Mutating a nanobody against a PIN domain-containing protein

The target is a PIN domain-containing protein from Moraxellaceae: MYLLDTHIVIWLAQEPQKLNERLKALLLNKSIKVYFSTVNLWEVAIKKALGKADFDIDVKLLYQHLIENWYVQLPVLSRHCLLVQNLPLYHKDPFDKLIIAQTMSENFTLITKDTIIPQYPNLKLF

The starting binder is a nanobody, numbered sequentially rather than by an antibody scheme: QVQLVESGGGLVQVGGSLRLSCVVSGSSLTLSPVGWYRQAPGKRREMVADIRNFLQIVYAGSVKGRFTISRDNAKKTSYLQMNNVKPEDTGVYYCRLQRGGEYWGQGTQVTVSS

Folding the sequences together gives this model.
């Protein structure tokens, strides 16, 4: 089972040509369970509210499209937040830390392009 | 007010290529389904190519492998690349946007000559 990081969600919504063909094949396979986090939606909403000119994602539409395309919502649970306390200090971004904690807690595989992520010893990566 | 304006139609020889453009004003394209439809004289408007959500692109069987739909969200423009055109591709081509409702352009004529 897979969890999207927010950068992948943004590419999927705004710049899908940046996804490589292997990742596209995974995401188009309806027999594979792919989750998105409520943290993804939160980060997108913050980025939209900041008003950056090249960021054009409506978070309400994003949520609707994720559900309509069979992505499964992963809510933030207290167990995810508590696990963040035990993570190594490689990332400073609280969104990334929480996504990593969710991935580990659920024993999922993280879909990401982040080069720092491989430093986490017990994190499965796509 | 949402407006769709097609361009790039015209006369093209069998086996040739043509690129259609649809410029959208008054709305964002991001996360909005966009498509190209066509209507030959005396026939119903039919889907040619459609970008649904995310990675879902659908083509009519008669154009698959020959036509490519794309979009540029920053330019608010949808494209239809028509390659290896055939006489049956002749018709008026309409762009479509779905965002809280259905929006259509006025159409651009494509005529394939032998």
């Amino acid at each position: 089972m897979y969890l999207l990081d927010t950068h992948i969600v943004i590419w999927l919504a705004q710049e899908p040509q940046k996804l490589n063909e292997r990742l596209k094949a995974l995401l188009l396979n309806k027999s594979i369970k792919v989750y998105f986090s409520t943290v993804n939606l939160w980060e997108v909403a913050i980025k939209k509210a900041l008003g950056k000119a090249d960021f054009d994602i409506d978070v309400k539409l994003l949520y609707q499209h994720l559900i309509e395309n069979w992505y499964v919502q992963l809510p933030v649970l207290s167990r995810h937040c508590l696990l963040v306390q035990n993570l190594p200090l490689y990332h400073k971004d609280p969104f990334d830390k929480l996504i990593i904690a969710q991935t580990m807690s659920e024993n999922f595989t993280l879909i990401t392009k982040d080069t720092i992520i491989p430093q986490y010893p017990n994190l499965k990566l796509f | 007010q949402v407006q769709l304006v097609e361009s790039g139609g015209g006369l093209v020889q069998v086996g040739g290529s043509l690129r259609l453009s649809c410029v959208v004003s008054g709305s964002s394209l991001t996360l909005s389904p966009v498509g190209w439809y066509r209507q030959a004289p005396g026939k119903r408007r039919e889907m040619v190519a459609d970008i649904r959500n995310f990675l879902q692109i659908v083509y009519a069987g008669s154009v698959k492998g020959r036509f490519t739909i794309s979009r540029d969200n920053a330019k608010k423009t949808s494209y239809l690349q028509m390659n290896n055109v055939k006489p049956e591709d002749t018709g008026v081509y309409y762009c479509r946007l779905q965002r809280g409702g259905e929006y259509w352009g006025q159409g651009t004529q494509v005529t394939v000559s032998s």

Nothing here was measured, and all structures and binding effects are computational predictions.

Variant 1. According to the structural model, S28→W with R99→T greatly decreases binding. In the starting design, binder S28 in CDR1 hydrogen-bonds to target D56, while R99 in CDR3 only grazes target L61. The variant cannot be placed reliably on the target. Trading a small hydroxyl for a bulky indole may disrupt the contact with D56, although either mutation could be responsible. The starting design remains the current lead.

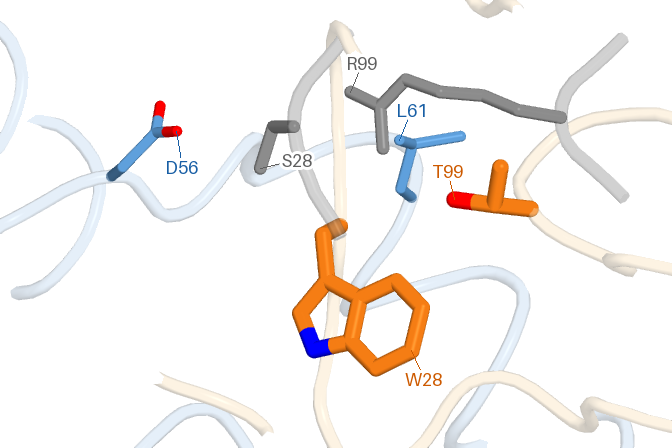
S28→W and R99→T near target D56 and L61, with old side chains gray, new ones orange and target residues blue. Here and below, any dashes link polar atoms that lie close in one sampled model; the text follows the consensus of the predictions, so the two can differ.

Variant 2. Basically, T30→S with N53→F pushes predicted binding downward. Binder T30 in CDR1 hydrogen-bonds to the side chain and backbone of target D56 and rests against I57. Binder N53 in CDR2 hydrogen-bonds to target H65 and touches N69. No dependable pose emerges, but serine lacks threonine's methyl group and phenylalanine cannot replace asparagine's hydrogen bond, so both may cost something. Neither is kept.

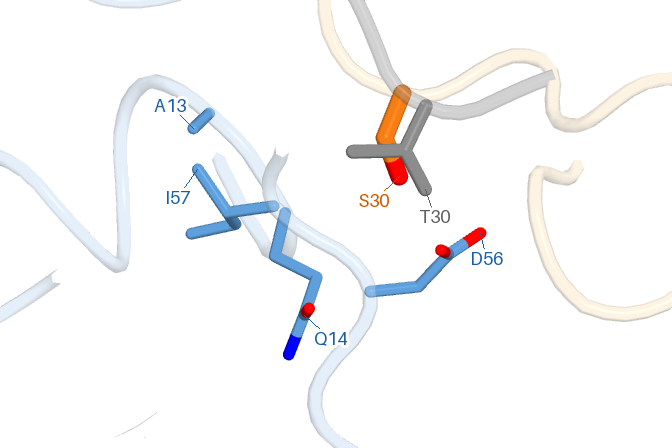
T30→S beside target A13, Q14, D56 and I57.

Variant 3. Should S28→K and F54→V be made, recognition of the target is expected to deteriorate sharply. Binder F54 in CDR2 sits in a largely hydrophobic patch formed by target L12, A13, L62, H65, L66, N69 and Y71. Valine may be too short to reach into it, though the variant's placement is uncertain. Any attraction between the lysine and target D56 fails to rescue the pair, which is dropped.

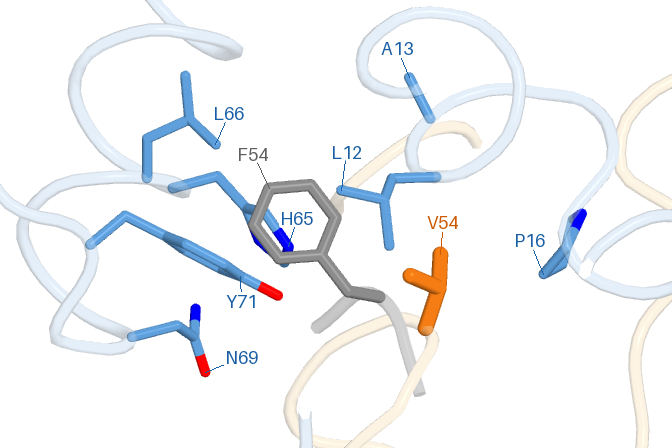
F54→V among target L12, A13, P16, H65, L66, N69 and Y71.

Variant 4. If the binder is given T30→I and L55→I, it is predicted to bind about as well as before. Binder I30 lies against target Q14 and D56, and the hydrogen bonds from binder positions 28 and 30 to D56 disappear. In CDR2, I55 keeps leucine's contacts with target K24, L27 and L28 but exchanges L12 and L19 for P16. Those hydrogen bonds may be dispensable, or the new packing may offset their loss. The current lead is unchanged.

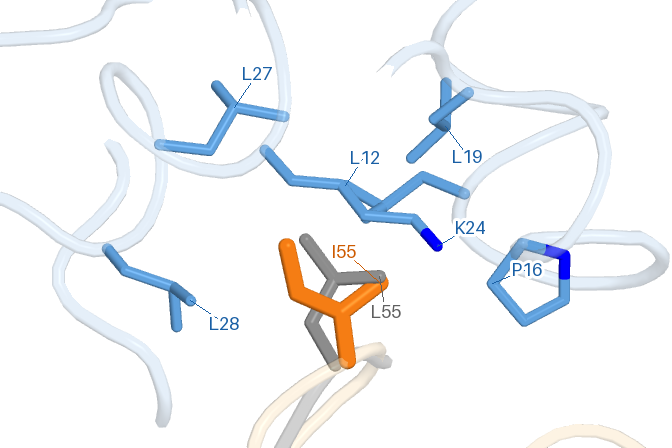
L55→I among target L12, P16, L19, K24, L27 and L28.

Variant 5. Relative to the current lead, S28→R, F54→W and R99→A give a much poorer predicted binder. They replace the serine bonded to target D56, the phenylalanine in the hydrophobic patch and the arginine near target L61. Tryptophan may be too large for the patch, but without a trustworthy pose the cause stays open. All three are discarded.

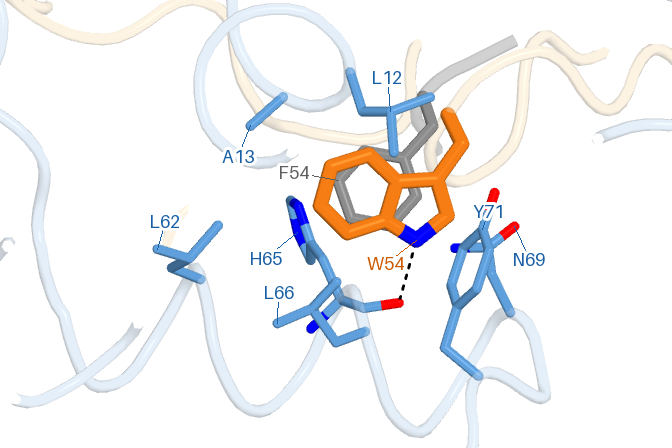
F54→W with target L12, A13, L62, H65, L66, N69 and Y71.

Variant 6. In the model, L31→V with F54→I strongly decreases binding. Binder L31 in CDR1 nestles against target A13, L61, L62 and H65, and its backbone hydrogen-bonds to H65. Both replacements are hydrophobic, yet the model finds no convincing arrangement. Valine and isoleucine branch close to the backbone, which suggests that shape and reach matter here. The current lead stays.

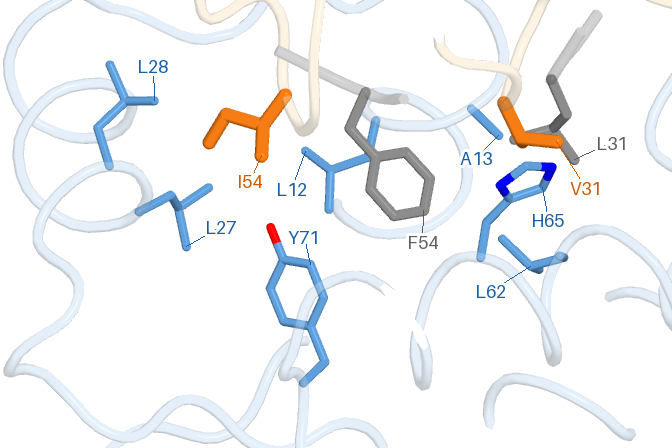
F54→I and L31→V with target L12, A13, L27, L28, L62, H65 and Y71.

Variant 7. Taken together, S28→R, L31→F and F54→W push computed binding far downward. All three enlarge side chains already in contact with the target, at D56 and around L62 and H65. Crowding is a reasonable guess, but the new contacts cannot be assigned with confidence. The variant is set aside.

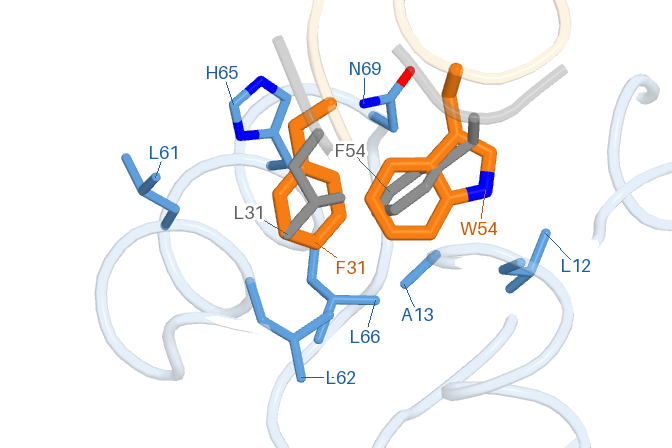
F54→W and L31→F with target L12, A13, L61, L62, H65, L66 and N69.

Variant 8. Should S28→N and T30→E be introduced, modelled recognition deteriorates severely. Both original hydroxyls hydrogen-bond to target D56. Glutamate would bring a negative charge near that aspartate and target D58, so repulsion is plausible, although there is no reliable pose to confirm it. Neither mutation is carried forward.

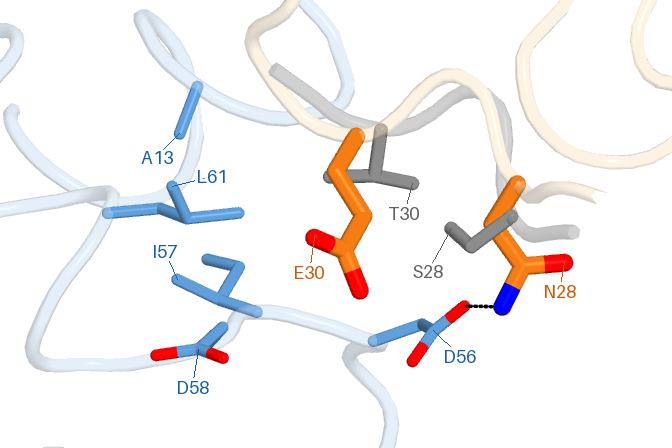
T30→E and S28→N near target A13, D56, I57, D58 and L61.

Variant 9. Given S28→H, L31→Q and F54→M, the nanobody is predicted to bind far better. Binder Q31 gives up leucine's contacts with target A13 and L62 and the backbone bond to H65. It instead lies along I57, D58, L61 and H65 and hydrogen-bonds to the D58 backbone. Binder M54 retains target L12, H65, L66 and N69, a smaller footprint than phenylalanine's. Binder H28 leans on target D56 without serine's hydrogen bond, and T30 also loses hydrogen bonding there. In the framework, binder R71 and N73 gain packing against target P16 and Q14, respectively. Glutamine's amide may suit the backbone of the target loop while flexible methionine adapts to the helices, but their contributions cannot be separated. This becomes the current lead.

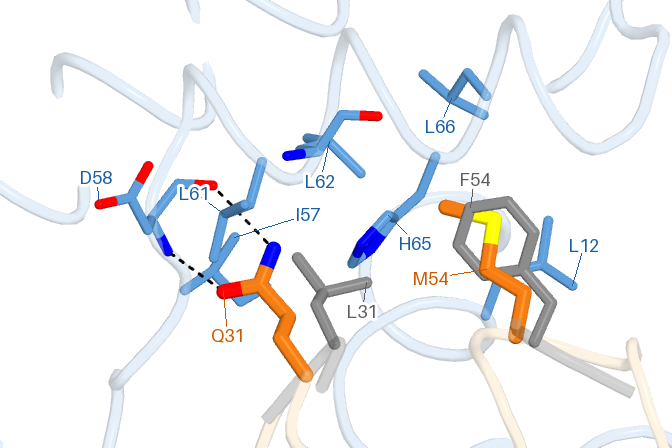
F54→M and L31→Q with target L12, I57, D58, L61, L62, H65 and L66.

Variant 10. Compared with the current lead, N53→S with Q56→D makes a better predicted binder. In that lead, binder N53 touches target H65 and hydrogen-bonds to E68 and N69. Serine keeps the H65 contact and the bond to N69. Binder Q56 in CDR2 only brushes target E68 and N69, and its replacement brushes just N69. Binder N73 also loses its packing against target Q14. These contacts do not explain the gain. Both mutations join the current lead.

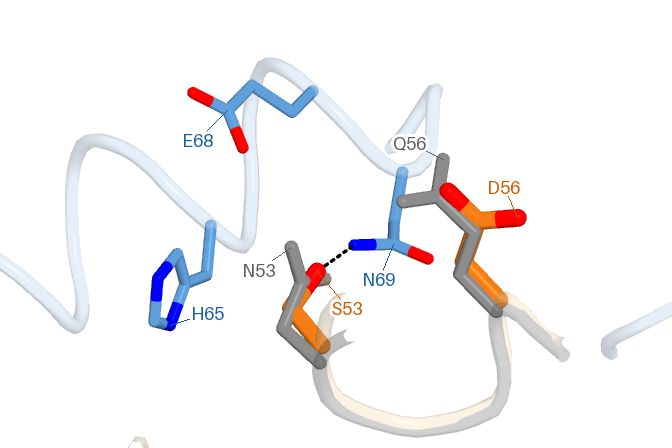
N53→S and Q56→D beside target H65, E68 and N69.

Variant 11. According to the model, L29→I with S32→F increases binding. Both are in CDR1, where position 29 has no lasting target contact before or after, and position 32 goes from none to a glancing touch on target L61. Binder T30 loses its packing against target I57, and Q31 its packing against D58 and H65. The mutations may adjust the loop's shape, but the contacts offer no clear reason. Both are carried forward.

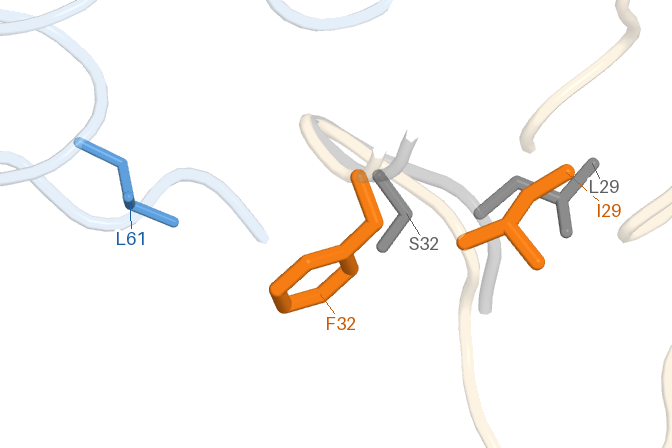
S32→F and L29→I with target L61.

Variant 12. In essence, Q31→Y with binder D56→T drives predicted binding steeply downward. Binder Q31 fits against target I57 and L61 and bonds to the D58 backbone, whereas binder D56 hardly reaches target N69. A rigid aromatic ring probably cannot reproduce glutamine's geometry, but the pose is unresolved and the threonine may contribute. The current lead stands.

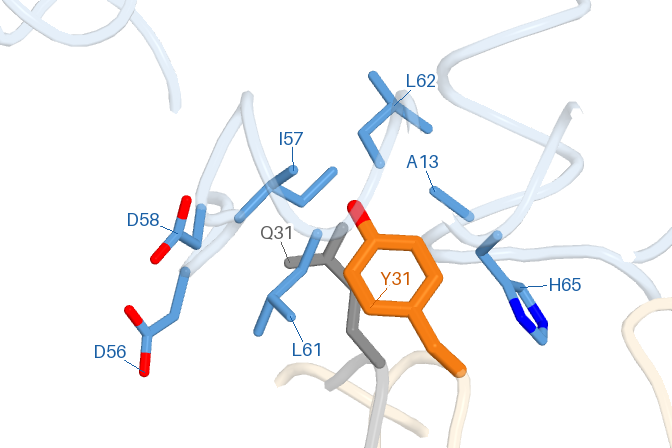
Q31→Y among target A13, D56, I57, D58, L61, L62 and H65.

Variant 13. Should T30→N and S53→N be made, recognition is predicted to become much worse. Binder N30 replaces threonine's packing against target Q14 and D56 with a hydrogen bond to Q14. Binder N53 regains its bond to target E68 while keeping H65 and N69. Binder H28 also gains a bond to target D56, and Q31 packs against D58 again. Added hydrogen bonds need not help, perhaps because polar groups must shed water to form them. The pair is rejected.

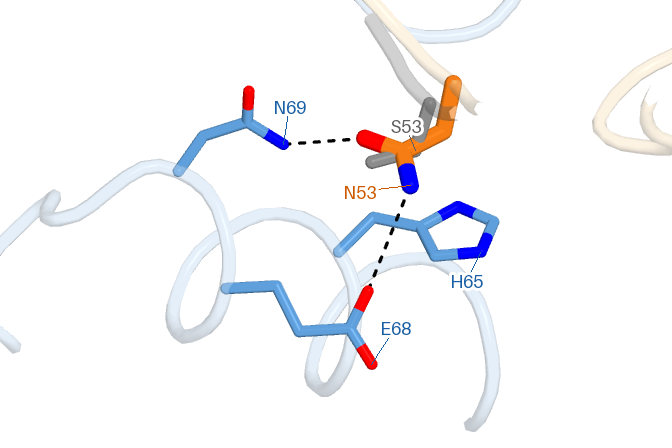
S53→N beside target H65, E68 and N69.

Variant 14. If the binder receives T30→M and S53→Y, it is expected to bind far worse. Binder M30 keeps target Q14 and D56 and adds I57. Binder Y53 rests against target H65 and E68 but lacks serine's bond to N69. Meanwhile, binder H28 loses contact with target D56, and M54 with N69. The larger side chains may nudge their neighbours off the surface. Neither is retained.

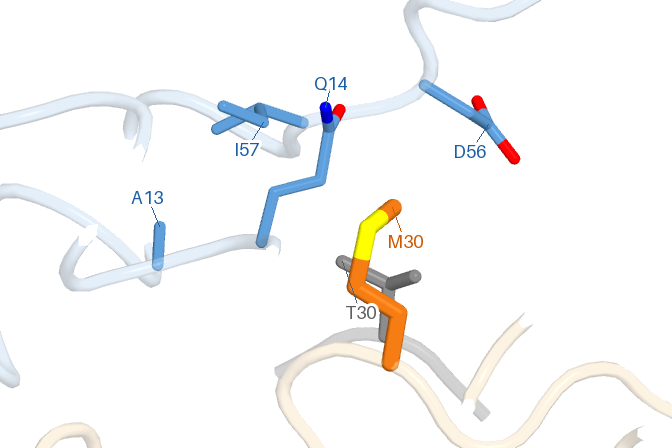
T30→M beside target A13, Q14, D56 and I57.

Variant 15. Relative to the current lead, S53→D, L55→S and binder D56→Y yield a far poorer binder in the model. Binder L55 normally sits among target L12, L19, L27 and L28, a leucine cluster that small, polar serine would cover poorly. Aspartate at 53 could also be repelled by target E68, and tyrosine adds bulk near N69. With no credible pose, these remain inferences. The current lead is kept.

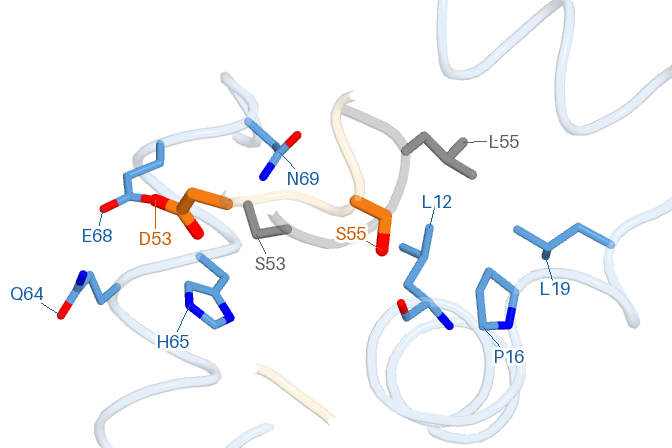
S53→D and L55→S, laid onto the earlier design's pose, with target L12, P16, L19, Q64, H65, E68 and N69.

Variant 16. The model indicates that Q31→L, F32→S and M54→F greatly decrease binding. All three restore starting residues. Binder L31 and F54 recover their original contacts, including target A13 and L62, while the bond to the D58 backbone and position 32's touch on L61 vanish. Binder H28 gains a bond to target D56, and L55 reaches K24. Broader contact is evidently not enough, and the reversions are dropped.

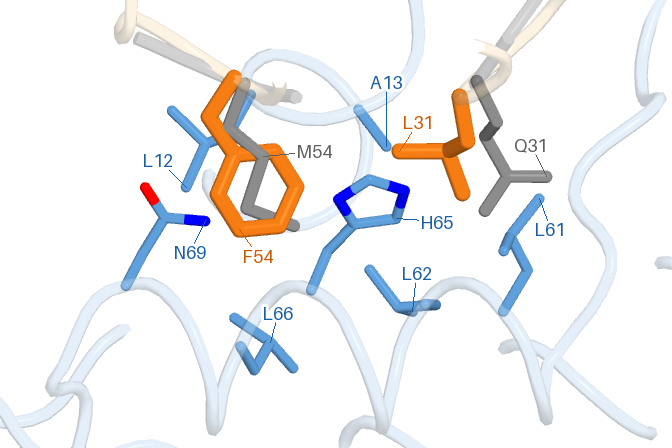
M54→F and Q31→L with target L12, A13, L61, L62, H65, L66 and N69.

Variant 17. Basically, Q31→L with M54→F sends computed binding far downward. Both residues again resume their original contacts around target A13, L62 and H65, and the bond to the D58 backbone is lost. Because binder F32 stays this time, the result shows that Q31 and M54 matter as a pair, without revealing which matters more. The current lead keeps both.

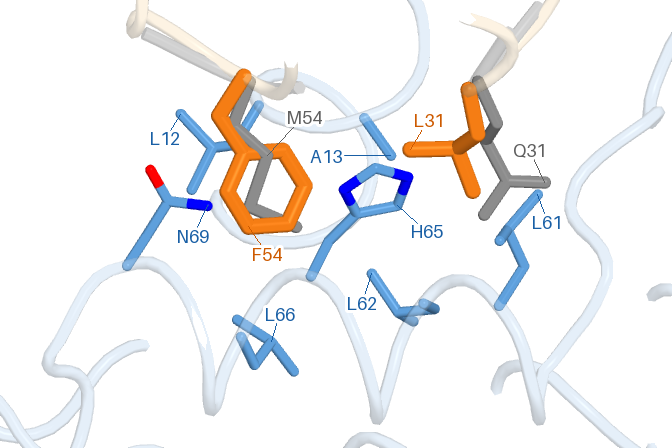
M54→F and Q31→L facing target L12, A13, L61, L62, H65, L66 and N69.

Variant 18. Should Q31→L and binder D56→G be made, predicted recognition deteriorates greatly. Even with M54 present, the model settles on no reliable pose. Leucine's side chain cannot hydrogen-bond to the target D58 backbone, which again points to glutamine. However, glycine could loosen CDR2, even though the aspartate it replaces only skims target N69. Neither mutation is adopted.

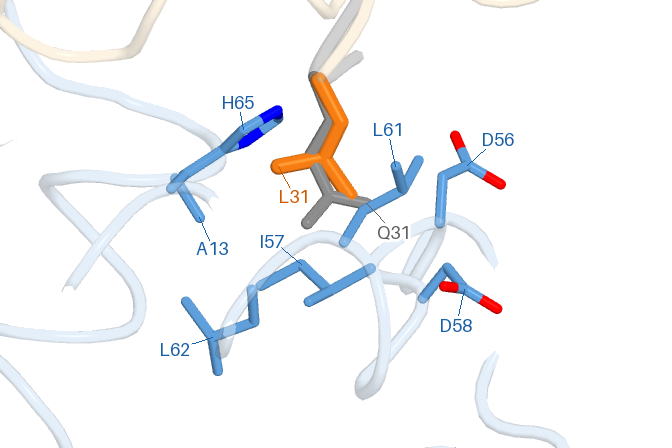
Q31→L, laid onto the earlier design's pose, with target A13, D56, I57, D58, L61, L62 and H65.

The best design overall is variant 11, which carries S28→H, L29→I, L31→Q, S32→F, N53→S, F54→M and Q56→D. It is predicted to bind far better than the starting nanobody, and its interface is modelled with confidence.

Its sequence is: QVQLVESGGGLVQVGGSLRLSCVVSGSHITQFPVGWYRQAPGKRREMVADIRSMLDIVYAGSVKGRFTISRDNAKKTSYLQMNNVKPEDTGVYYCRLQRGGEYWGQGTQVTVSS

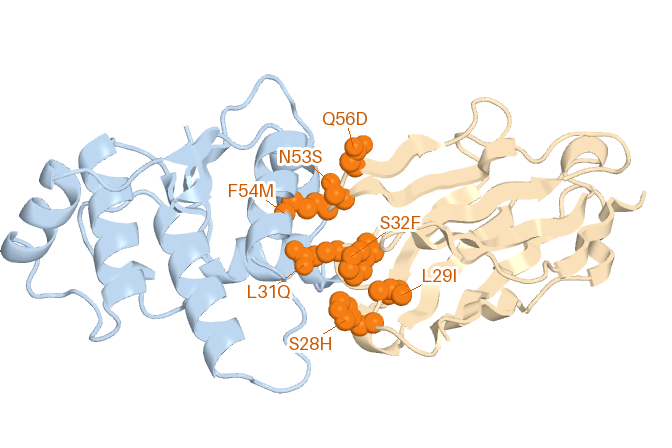
The whole final complex, with the target pale blue, the binder pale orange and side chains that differ from the start as orange spheres.

The predictions favor an interface carried by CDR1 and CDR2. In CDR1, binder H28 and T30 rest against target D56, with T30 also touching Q14. Position 31 appears to want a flexible, neutral polar side chain, glutamine, that packs against target I57 and L61 while bonding to the D58 backbone. In CDR2, the favored set is a small hydroxyl at 53 for target H65 and N69, methionine at 54 for L12, H65, L66 and N69, and an aliphatic residue at 55 for the leucine cluster. Binder framework residue N73 adds a hydrogen bond to the target Q14 backbone. Binder I29, F32 and D56 accompany predicted gains but make little or no contact.

The predictions disfavor variants with aromatic residues at 31 or 53, valine, isoleucine or tryptophan at 54, serine at 55, or acidic residues at 30 or 53 near the target's own acids. They also disfavor returning to the L31 and F54 pair. Every variant combines mutations, so these single-position preferences are inferences. Overall, the model seems to reward side chains that fit well together more than it rewards extra bulk or extra hydrogen bonds.